Designing a minibinder for a putative Oscillatoriales reductase

The target is a putative 3-oxoacyl-(acyl-carrier-protein) reductase from Oscillatoriales.

Target sequence: MKDNLLVILGVQGALGSAISCREDLNADIFGIDLPQATCLENLSYYLACDFSNRSQIRATIDTLPVFNYKKVIFVSCIGKFGDETFNSSSFEEDSLYENIQVNLVGIAHFMIAAIKRCLTQNIPTRVIIVGSAAAYVGSRDIAYGIAKAGLNGLVLSLSKSLASQNSVIIGVNPGIFESTMSQGVSSERQSQAIETTHIKRKGRLEEIANFVTYVAFDAPDYLTGSILNINGGQYT

Starting binder: MVSVEEAQRKVDRIVAAIKARDPDMEFVINAILLLKEGKARFTIKLLDDLEKYKKQAREIVRKLAGSSDEVEIKSPSR

Modelled complex:
Amino acid sequence: MKDNLLVILGVQGALGSAISCREDLNADIFGIDLPQATCLENLSYYLACDFSNRSQIRATIDTLPVFNYKKVIFVSCIGKFGDETFNSSSFEEDSLYENIQVNLVGIAHFMIAAIKRCLTQNIPTRVIIVGSAAAYVGSRDIAYGIAKAGLNGLVLSLSKSLASQNSVIIGVNPGIFESTMSQGVSSERQSQAIETTHIKRKGRLEEIANFVTYVAFDAPDYLTGSILNINGGQYT
Amino acid sequence: MVSVEEAQRKVDRIVAAIKARDPDMEFVINAILLLKEGKARFTIKLLDDLEKYKKQAREIVRKLAGSSDEVEIKSPSR
């Protein structure tokens, strides 16, 4: 058993699995995603949890093996991108609430409760919230844009609350990168997003995963409360 | 060998068995795969702190989980 526990929300996604599949992480890895799991490589634990369901989130918190570790690192890679809100003739009202629950409120619920539990035994934490450039430039999926902007608020507020607790929280907001096609974004929209970057290309999955891993394990605590863009100049 | 699909099927059967025996019992269940050990841990959190519910839940989960799987029953906390 290693000294660190790494808890990855959205571990089956492109970014989550790119992080978990790294062979040299100094942590036991606890992967959390939906029941349809295809990549369990390098995981020590797996738990199916639907972040639209707060009872499942509550149950998950109570079962985390956080007391067996000297430090717990949380990385949220959850991001569910839906259809453009105004490309449909109907307004799916329940989808709005569900998408904000999954992409924002569920993450906040999990992080607040999990960190509080770690602190009951004086176990320090590092928390990385992977957001999106949509937090600044908006999204045609309006619920997604709201949620991603809200994650910046989560970072700032938790950093303020964790200041005296030997724990830190850092946001990382990628721009367009290799996994974005699997989120239902058209090739035309992807080309338009690429053209807004200064570098004129997508981020490579590995460079994003490597940066998030650096922030999770090695970046200085003085970064707490920072929201770091890694977007090839997409957001100016 | 433990899998996400097998663990989920066991969860579904445990939920169904509990509801069939006591439809008013309120609880939450999950399963952690302990991948290095090749087993699951089934955890039930009861919303009522009744000894009969703890006993019933443990009996059902133990019966439906694999013999090497771990079982936890947790009481409500305020």

Every structure and every effect on binding described here is computed, not measured.

In the starting binder, N30 rests against target L47 and A59 and hydrogen-bonds to T63 and the A59 backbone, while binder K36 touches target S44. What does N30M+K36T do to binding?

Prediction: Decline, and a large one. The binder has no reliable placement on the target. Losing the asparagine's hydrogen bonds may matter, but either edit could be responsible.

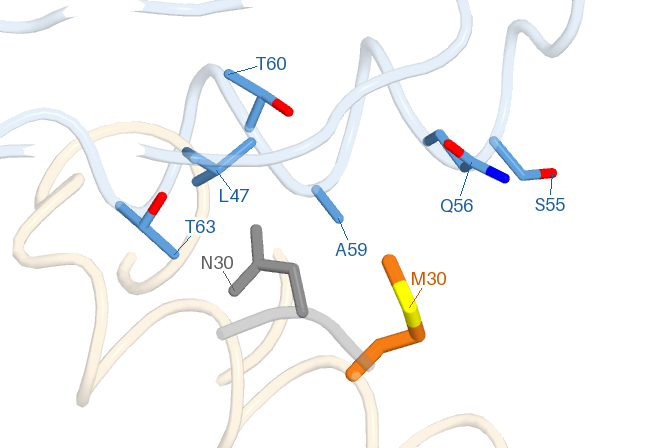
N30M overlaid on the earlier pose near target L47, A59 and T63, with the old side chain gray, the new one orange and target residues blue. Throughout, dashed lines are the polar contacts of just the one model drawn; the text counts only contacts that most of the models share.

Binder V4 sits against target P35 and Y46, and binder A31 grazes target Y46 and L47. Does V4I+A31V strengthen, weaken or preserve binding?

Prediction: Preserves it, by this estimate. I4 keeps only Y46, and V31 stays at the fringe. The extra carbon apparently finds nothing useful to cover, and the start remains the running best.

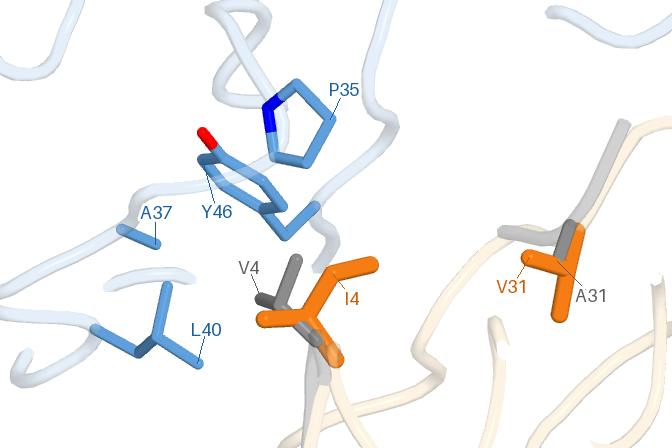
V4I+A31V with target P35, A37, L40 and Y46.

Binder K45 forms a salt bridge with target D62. If we swap in K45F, does the binder hold on any differently?

Prediction: Yes, it holds on better, and this becomes the running best. F45 lies across target A59, D62 and T63, suggesting that covering this helix is worth more than the charge pair. Elsewhere, binder K36 gains a salt bridge to target D28, and binder K74 is no longer near the like-charged target R117.

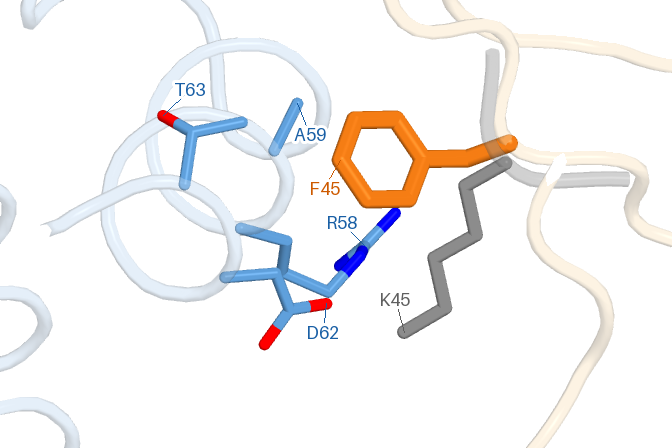
K45F with target R58, A59, D62 and T63.

Binder Q8 only brushes target P35, while binder F45 covers that helix. Is Q8F+F45I affinity-enhancing, affinity-reducing or affinity-neutral?

Prediction: Affinity-reducing. F8 reaches target P35 and A48, but I45 retains only A59. The lost helix coverage probably outweighs the new packing, though the edits are not tested separately.

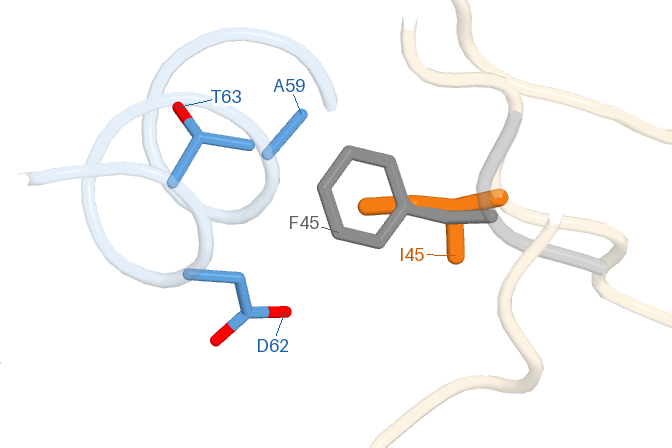
F45I with target A59, D62 and T63.

Binder I32 leans on target F30 and Y45, and binder F45 on target A59, D62 and T63. Does I32L+F45Y help, hurt or come out neutral?

Prediction: Neutral. L32 adds target L47 and T63, and the new tyrosine hydrogen-bonds to target D62, T63 and the A59 backbone. Those bonds may only repay the cost of taking polar groups out of water. Neither edit is kept.

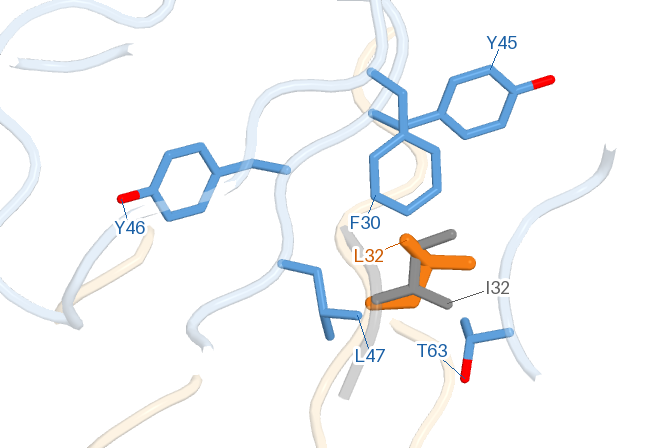
I32L with target F30, Y45, L47 and T63.

Binder L35 nestles among target L40, L43, S44 and Y45, with a backbone hydrogen bond to S44. Binder K74 skims target D62. What verdict describes the effect of L35M+K74R on binding?

Prediction: None. M35 reproduces the leucine's contacts, so another flexible hydrophobic side chain seems acceptable. R74 hydrogen-bonds to the target D62 backbone without evident benefit, and the running best stands.

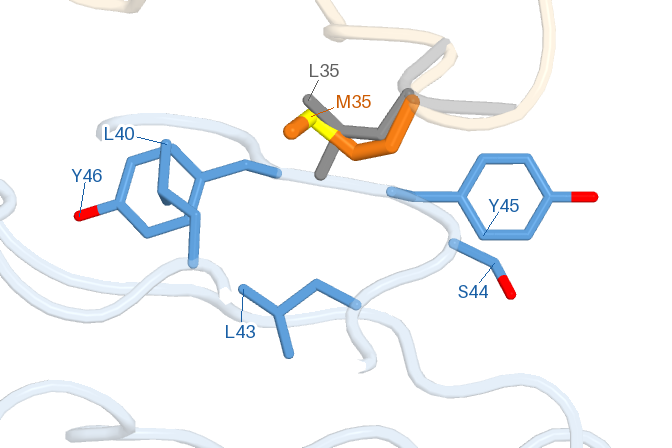
L35M with target L40, L43, S44 and Y45.

In the running best, V4 touches target P35, A37, L40 and Y46, and binder L35 occupies the neighboring patch around target L43. What is the best estimate for binding with V4A+L35E: stronger, weaker or preserved?

Prediction: Much weaker, with no dependable bound arrangement. Placing a charged glutamate among hydrophobic residues is a likely cause, although the smaller alanine may also give up packing.

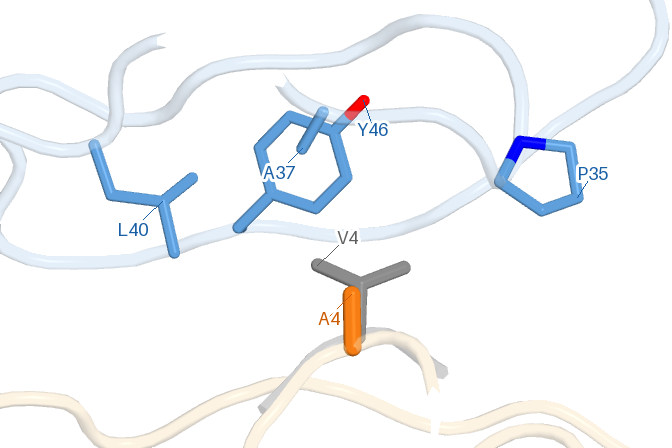
V4A overlaid on the earlier pose, with target P35, A37, L40 and Y46.

Binder N30 hydrogen-bonds to the backbone of target A59, and binder L35 still meets target L40, L43, S44 and Y45. Does swapping in N30I+L35I change the binder's hold?

Prediction: Yes, it loses some hold. I35 keeps the same partners, while I30 touches target A59 and T63 without the hydrogen bond. That points toward a preference for a polar residue at 30, though isoleucine's different branching at 35 could contribute.

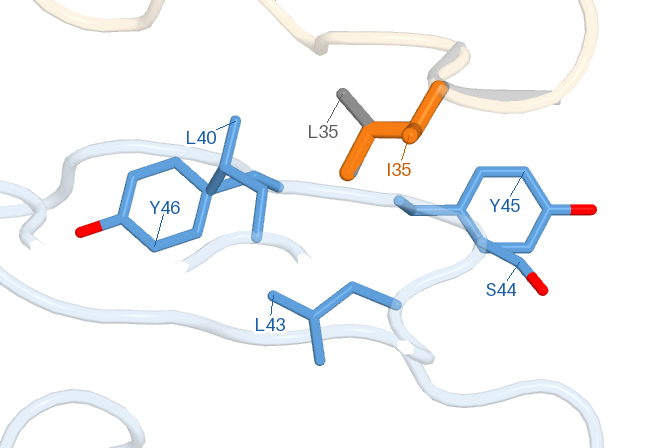
L35I with target L40, L43, S44 and Y45.

Binder V4 contacts target P35, A37, L40 and Y46, and binder I32 contacts target F30 and Y45. Which category fits V4P+I32T: affinity-enhancing, reducing or neutral?

Prediction: Affinity-enhancing, and both edits carry forward. Their own partners are unchanged, but binder E5 now meets target P35 and Q36, and the backbone of binder S77 bonds to target D62. Proline may settle the start of the binder's first helix against the target loop, though neither edit can be credited alone.

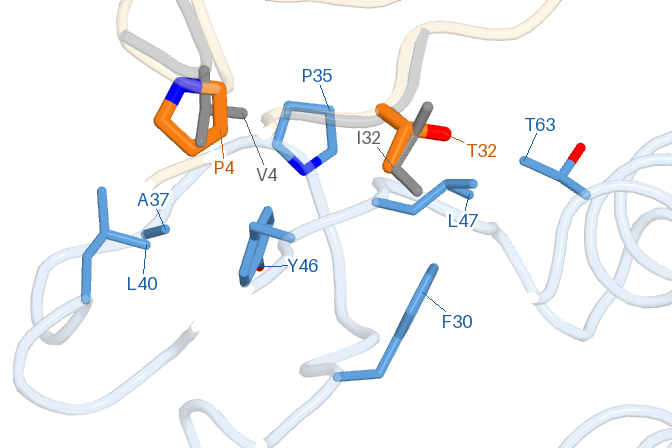
V4P+I32T with target F30, P35, A37, L40 and Y46.

Binder P4 now lies against target P35, A37, L40 and Y46, and binder Q8 against P35. How does P4W+Q8N rate: helps, hurts or neutral?

Prediction: Hurts, badly. W4 trades target L40 for A48, N8 makes no lasting contact, and binder E5 loses target P35 and Q36. The bulky tryptophan may pry the helix off the loop, while the shorter asparagine may fail to reach it.

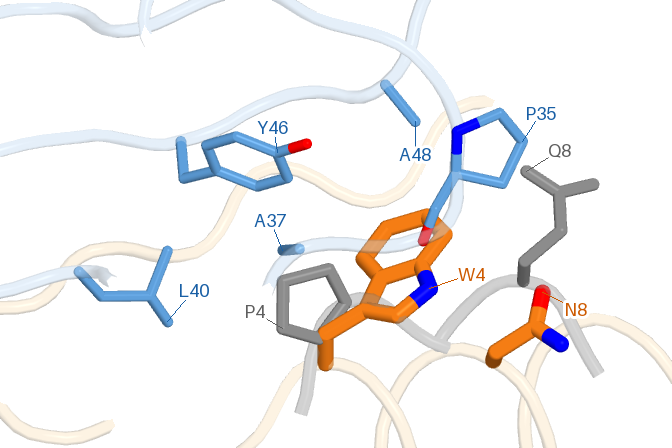
P4W+Q8N with target P35, A37, L40, Y46 and A48.

Binder E5 rests on target P35 and Q36. What is the binding consequence of E5Q?

Prediction: None. Glutamine touches the same residues, which suggests that shape matters more than charge here. The running best keeps E5.

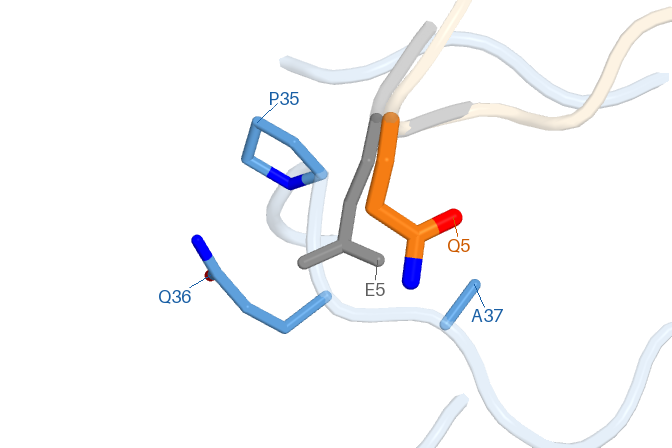
E5Q with target P35, Q36 and A37.

Binder T32 touches target F30 and Y45, while binder I44 has no consistent target contact. Would T32L+I44V strengthen, weaken or preserve binding?

Prediction: Strengthens, by this estimate, and both edits join the running best. L32 extends to target L47 and T63, while V44 stays off the interface. Fuller hydrophobic packing plausibly outweighs the hydrogen bonds lost from binder N30 and S77. Still, leucine brings no gain over isoleucine in I32L+F45Y, so context or V44 may matter.

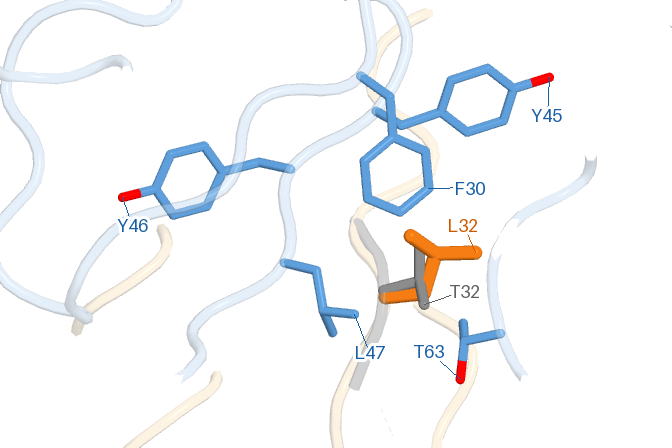
T32L with target F30, Y45, L47 and T63.

Neither V15, in the binder's first helix, nor R78, at its tail, steadily touches the target. With V15A+R78N swapped in, does the binder hold on differently?

Prediction: Not really; same as before. Both replacements also stay clear of the target, which probably explains the indifference. Neither is kept.

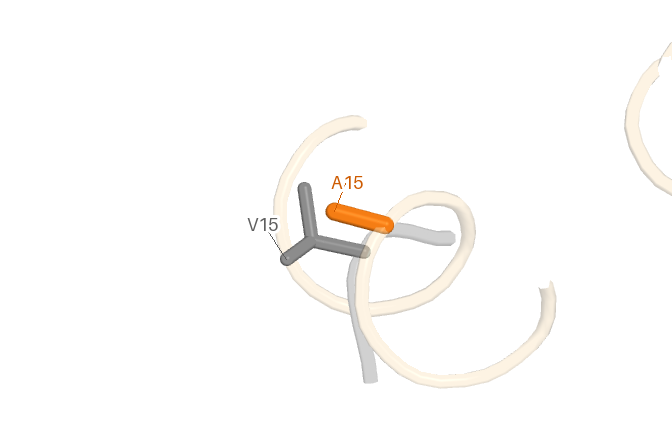
V15A, with no target residue close enough to draw.

D49 sits in a binder loop without a regular partner on the target. Should D49R be classed as enhancing, reducing or neutral for affinity?

Prediction: Sharply affinity-reducing. The design no longer docks convincingly, and direct contacts do not explain why. Reversing the charge might disturb the binder's own fold or its longer-range electrostatics.

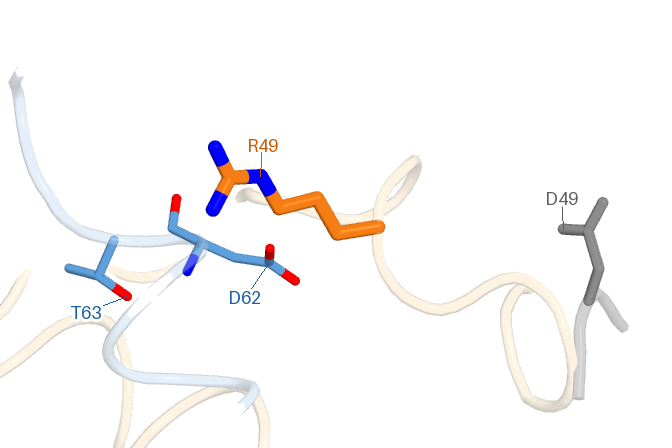
D49R overlaid on the earlier pose, with target D62 and T63.

Binder F45 now covers target A59 and D62, while P76, in the binder's tail, makes no stable contact. Does F45K+P76V help, hurt or leave binding alone?

Prediction: Hurts, severely, leaving no trustworthy binding position. Losing the ring fits the earlier gain from K45F. Yet the starting binder docks with lysine here, so P76V or the intervening edits may deepen the loss.

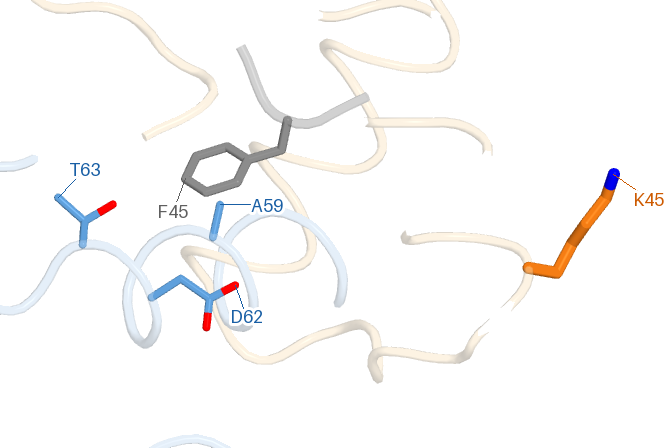
F45K overlaid on the earlier pose, with target A59, D62 and T63.

V28, on the binder's first strand, touches target S55. What verdict sums up the effect of V28T on binding?

Prediction: None. The similarly shaped threonine still meets S55, a polar neighbor that probably suits either residue. Binder K36 loses its salt bridge to target D28 and hydrogen bond to S44 at no apparent cost. V28 stays.

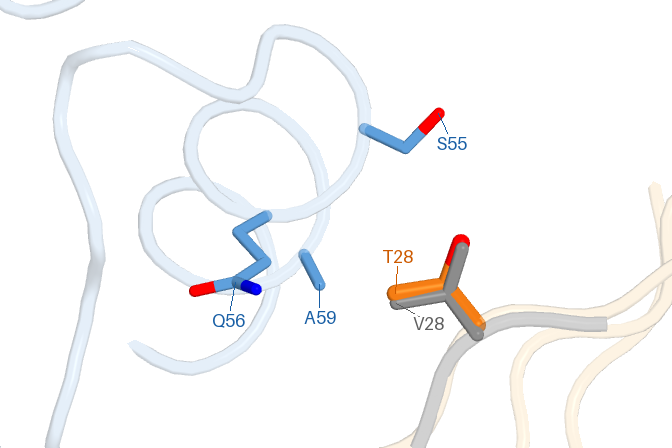
V28T with target S55, Q56 and A59.

Binder P4 fits against target P35, A37, L40 and Y46, and binder L34 against target Y45. Is P4R+L34F likely to strengthen, weaken or preserve binding?

Prediction: Weakens, by this estimate. R4 hydrogen-bonds to the target A37 backbone but loses L40, and F34 finds no new partner. Binder E5 loses target Q36, and binder K36 its polar links. As with tryptophan, a large residue at 4 may fit poorly, though F34 could share the blame.

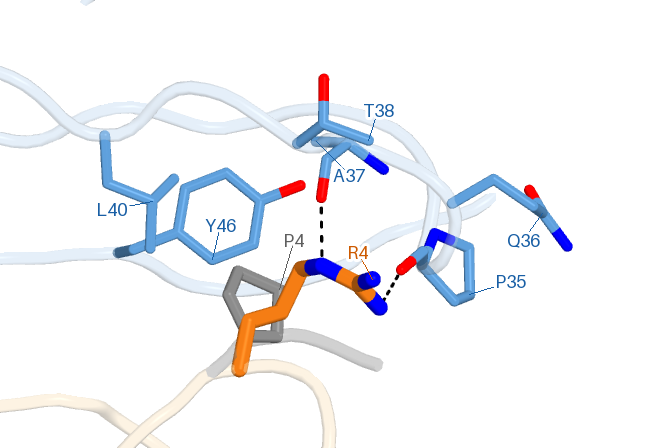
P4R with target P35, Q36, A37, L40 and Y46.

Binder V28 still meets target S55, and binder P76 remains off the interface. If we swap in V28T+P76N, does the hold change?

Prediction: Not really; it is much as before. T28 keeps S55 and N76 finds no steady partner, so both sites seem tolerant of these edits. Binder N30 regains its bond to the target A59 backbone without a clear benefit.

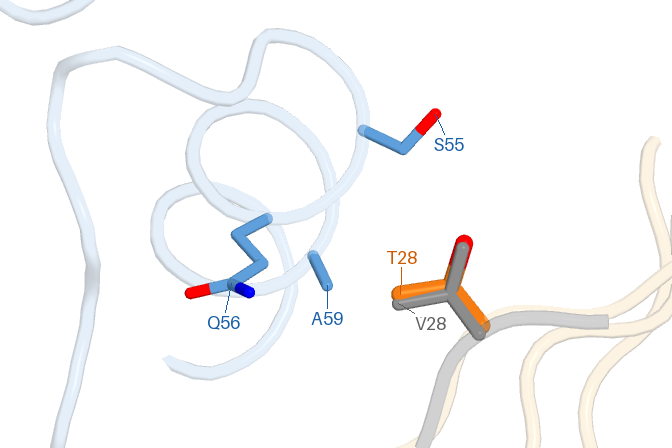
V28T beside target S55, Q56 and A59.

The best design overall carries V4P+I32L+I44V+K45F. It is predicted to bind far better than the start, with a confidently modelled interface.

Final binder: MVSPEEAQRKVDRIVAAIKARDPDMEFVINALLLLKEGKARFTVFLLDDLEKYKKQAREIVRKLAGSSDEVEIKSPSR

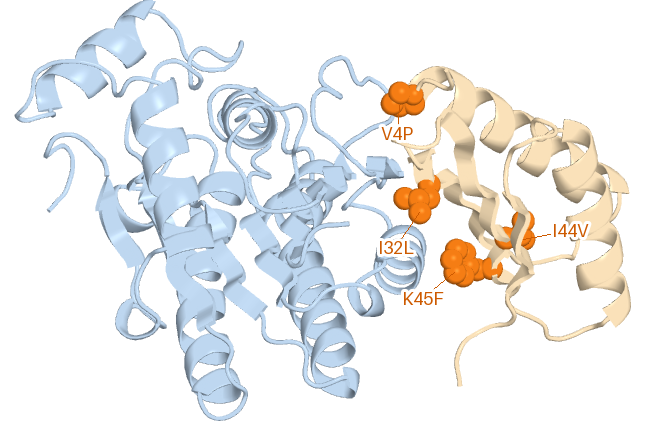
The final complex, with the target pale blue, the binder pale orange and side chains that differ from the start as orange spheres.

The predictions favor a binder that pairs its backbone with the target's, L33 with target Y46 and L35 with target S44, and surrounds that pairing with hydrophobic side chains. Leucine at binder position 32 spans target F30, Y45, L47 and T63, and leucine or methionine suits binder position 35. An aromatic ring at binder position 45 covers the target helix at A59 and D62. At binder position 4, a compact residue such as proline fits beside target P35, L40 and Y46, while binder position 30 appears best left as asparagine.

The predictions argue against bulk at binder position 4, hydrophobic replacements at 30, negative charge at 35 and loss of the ring at 45, although most of that evidence comes from paired edits. They also favor keeping binder D49, where arginine is damaging even though the aspartate has no steady contact with the target.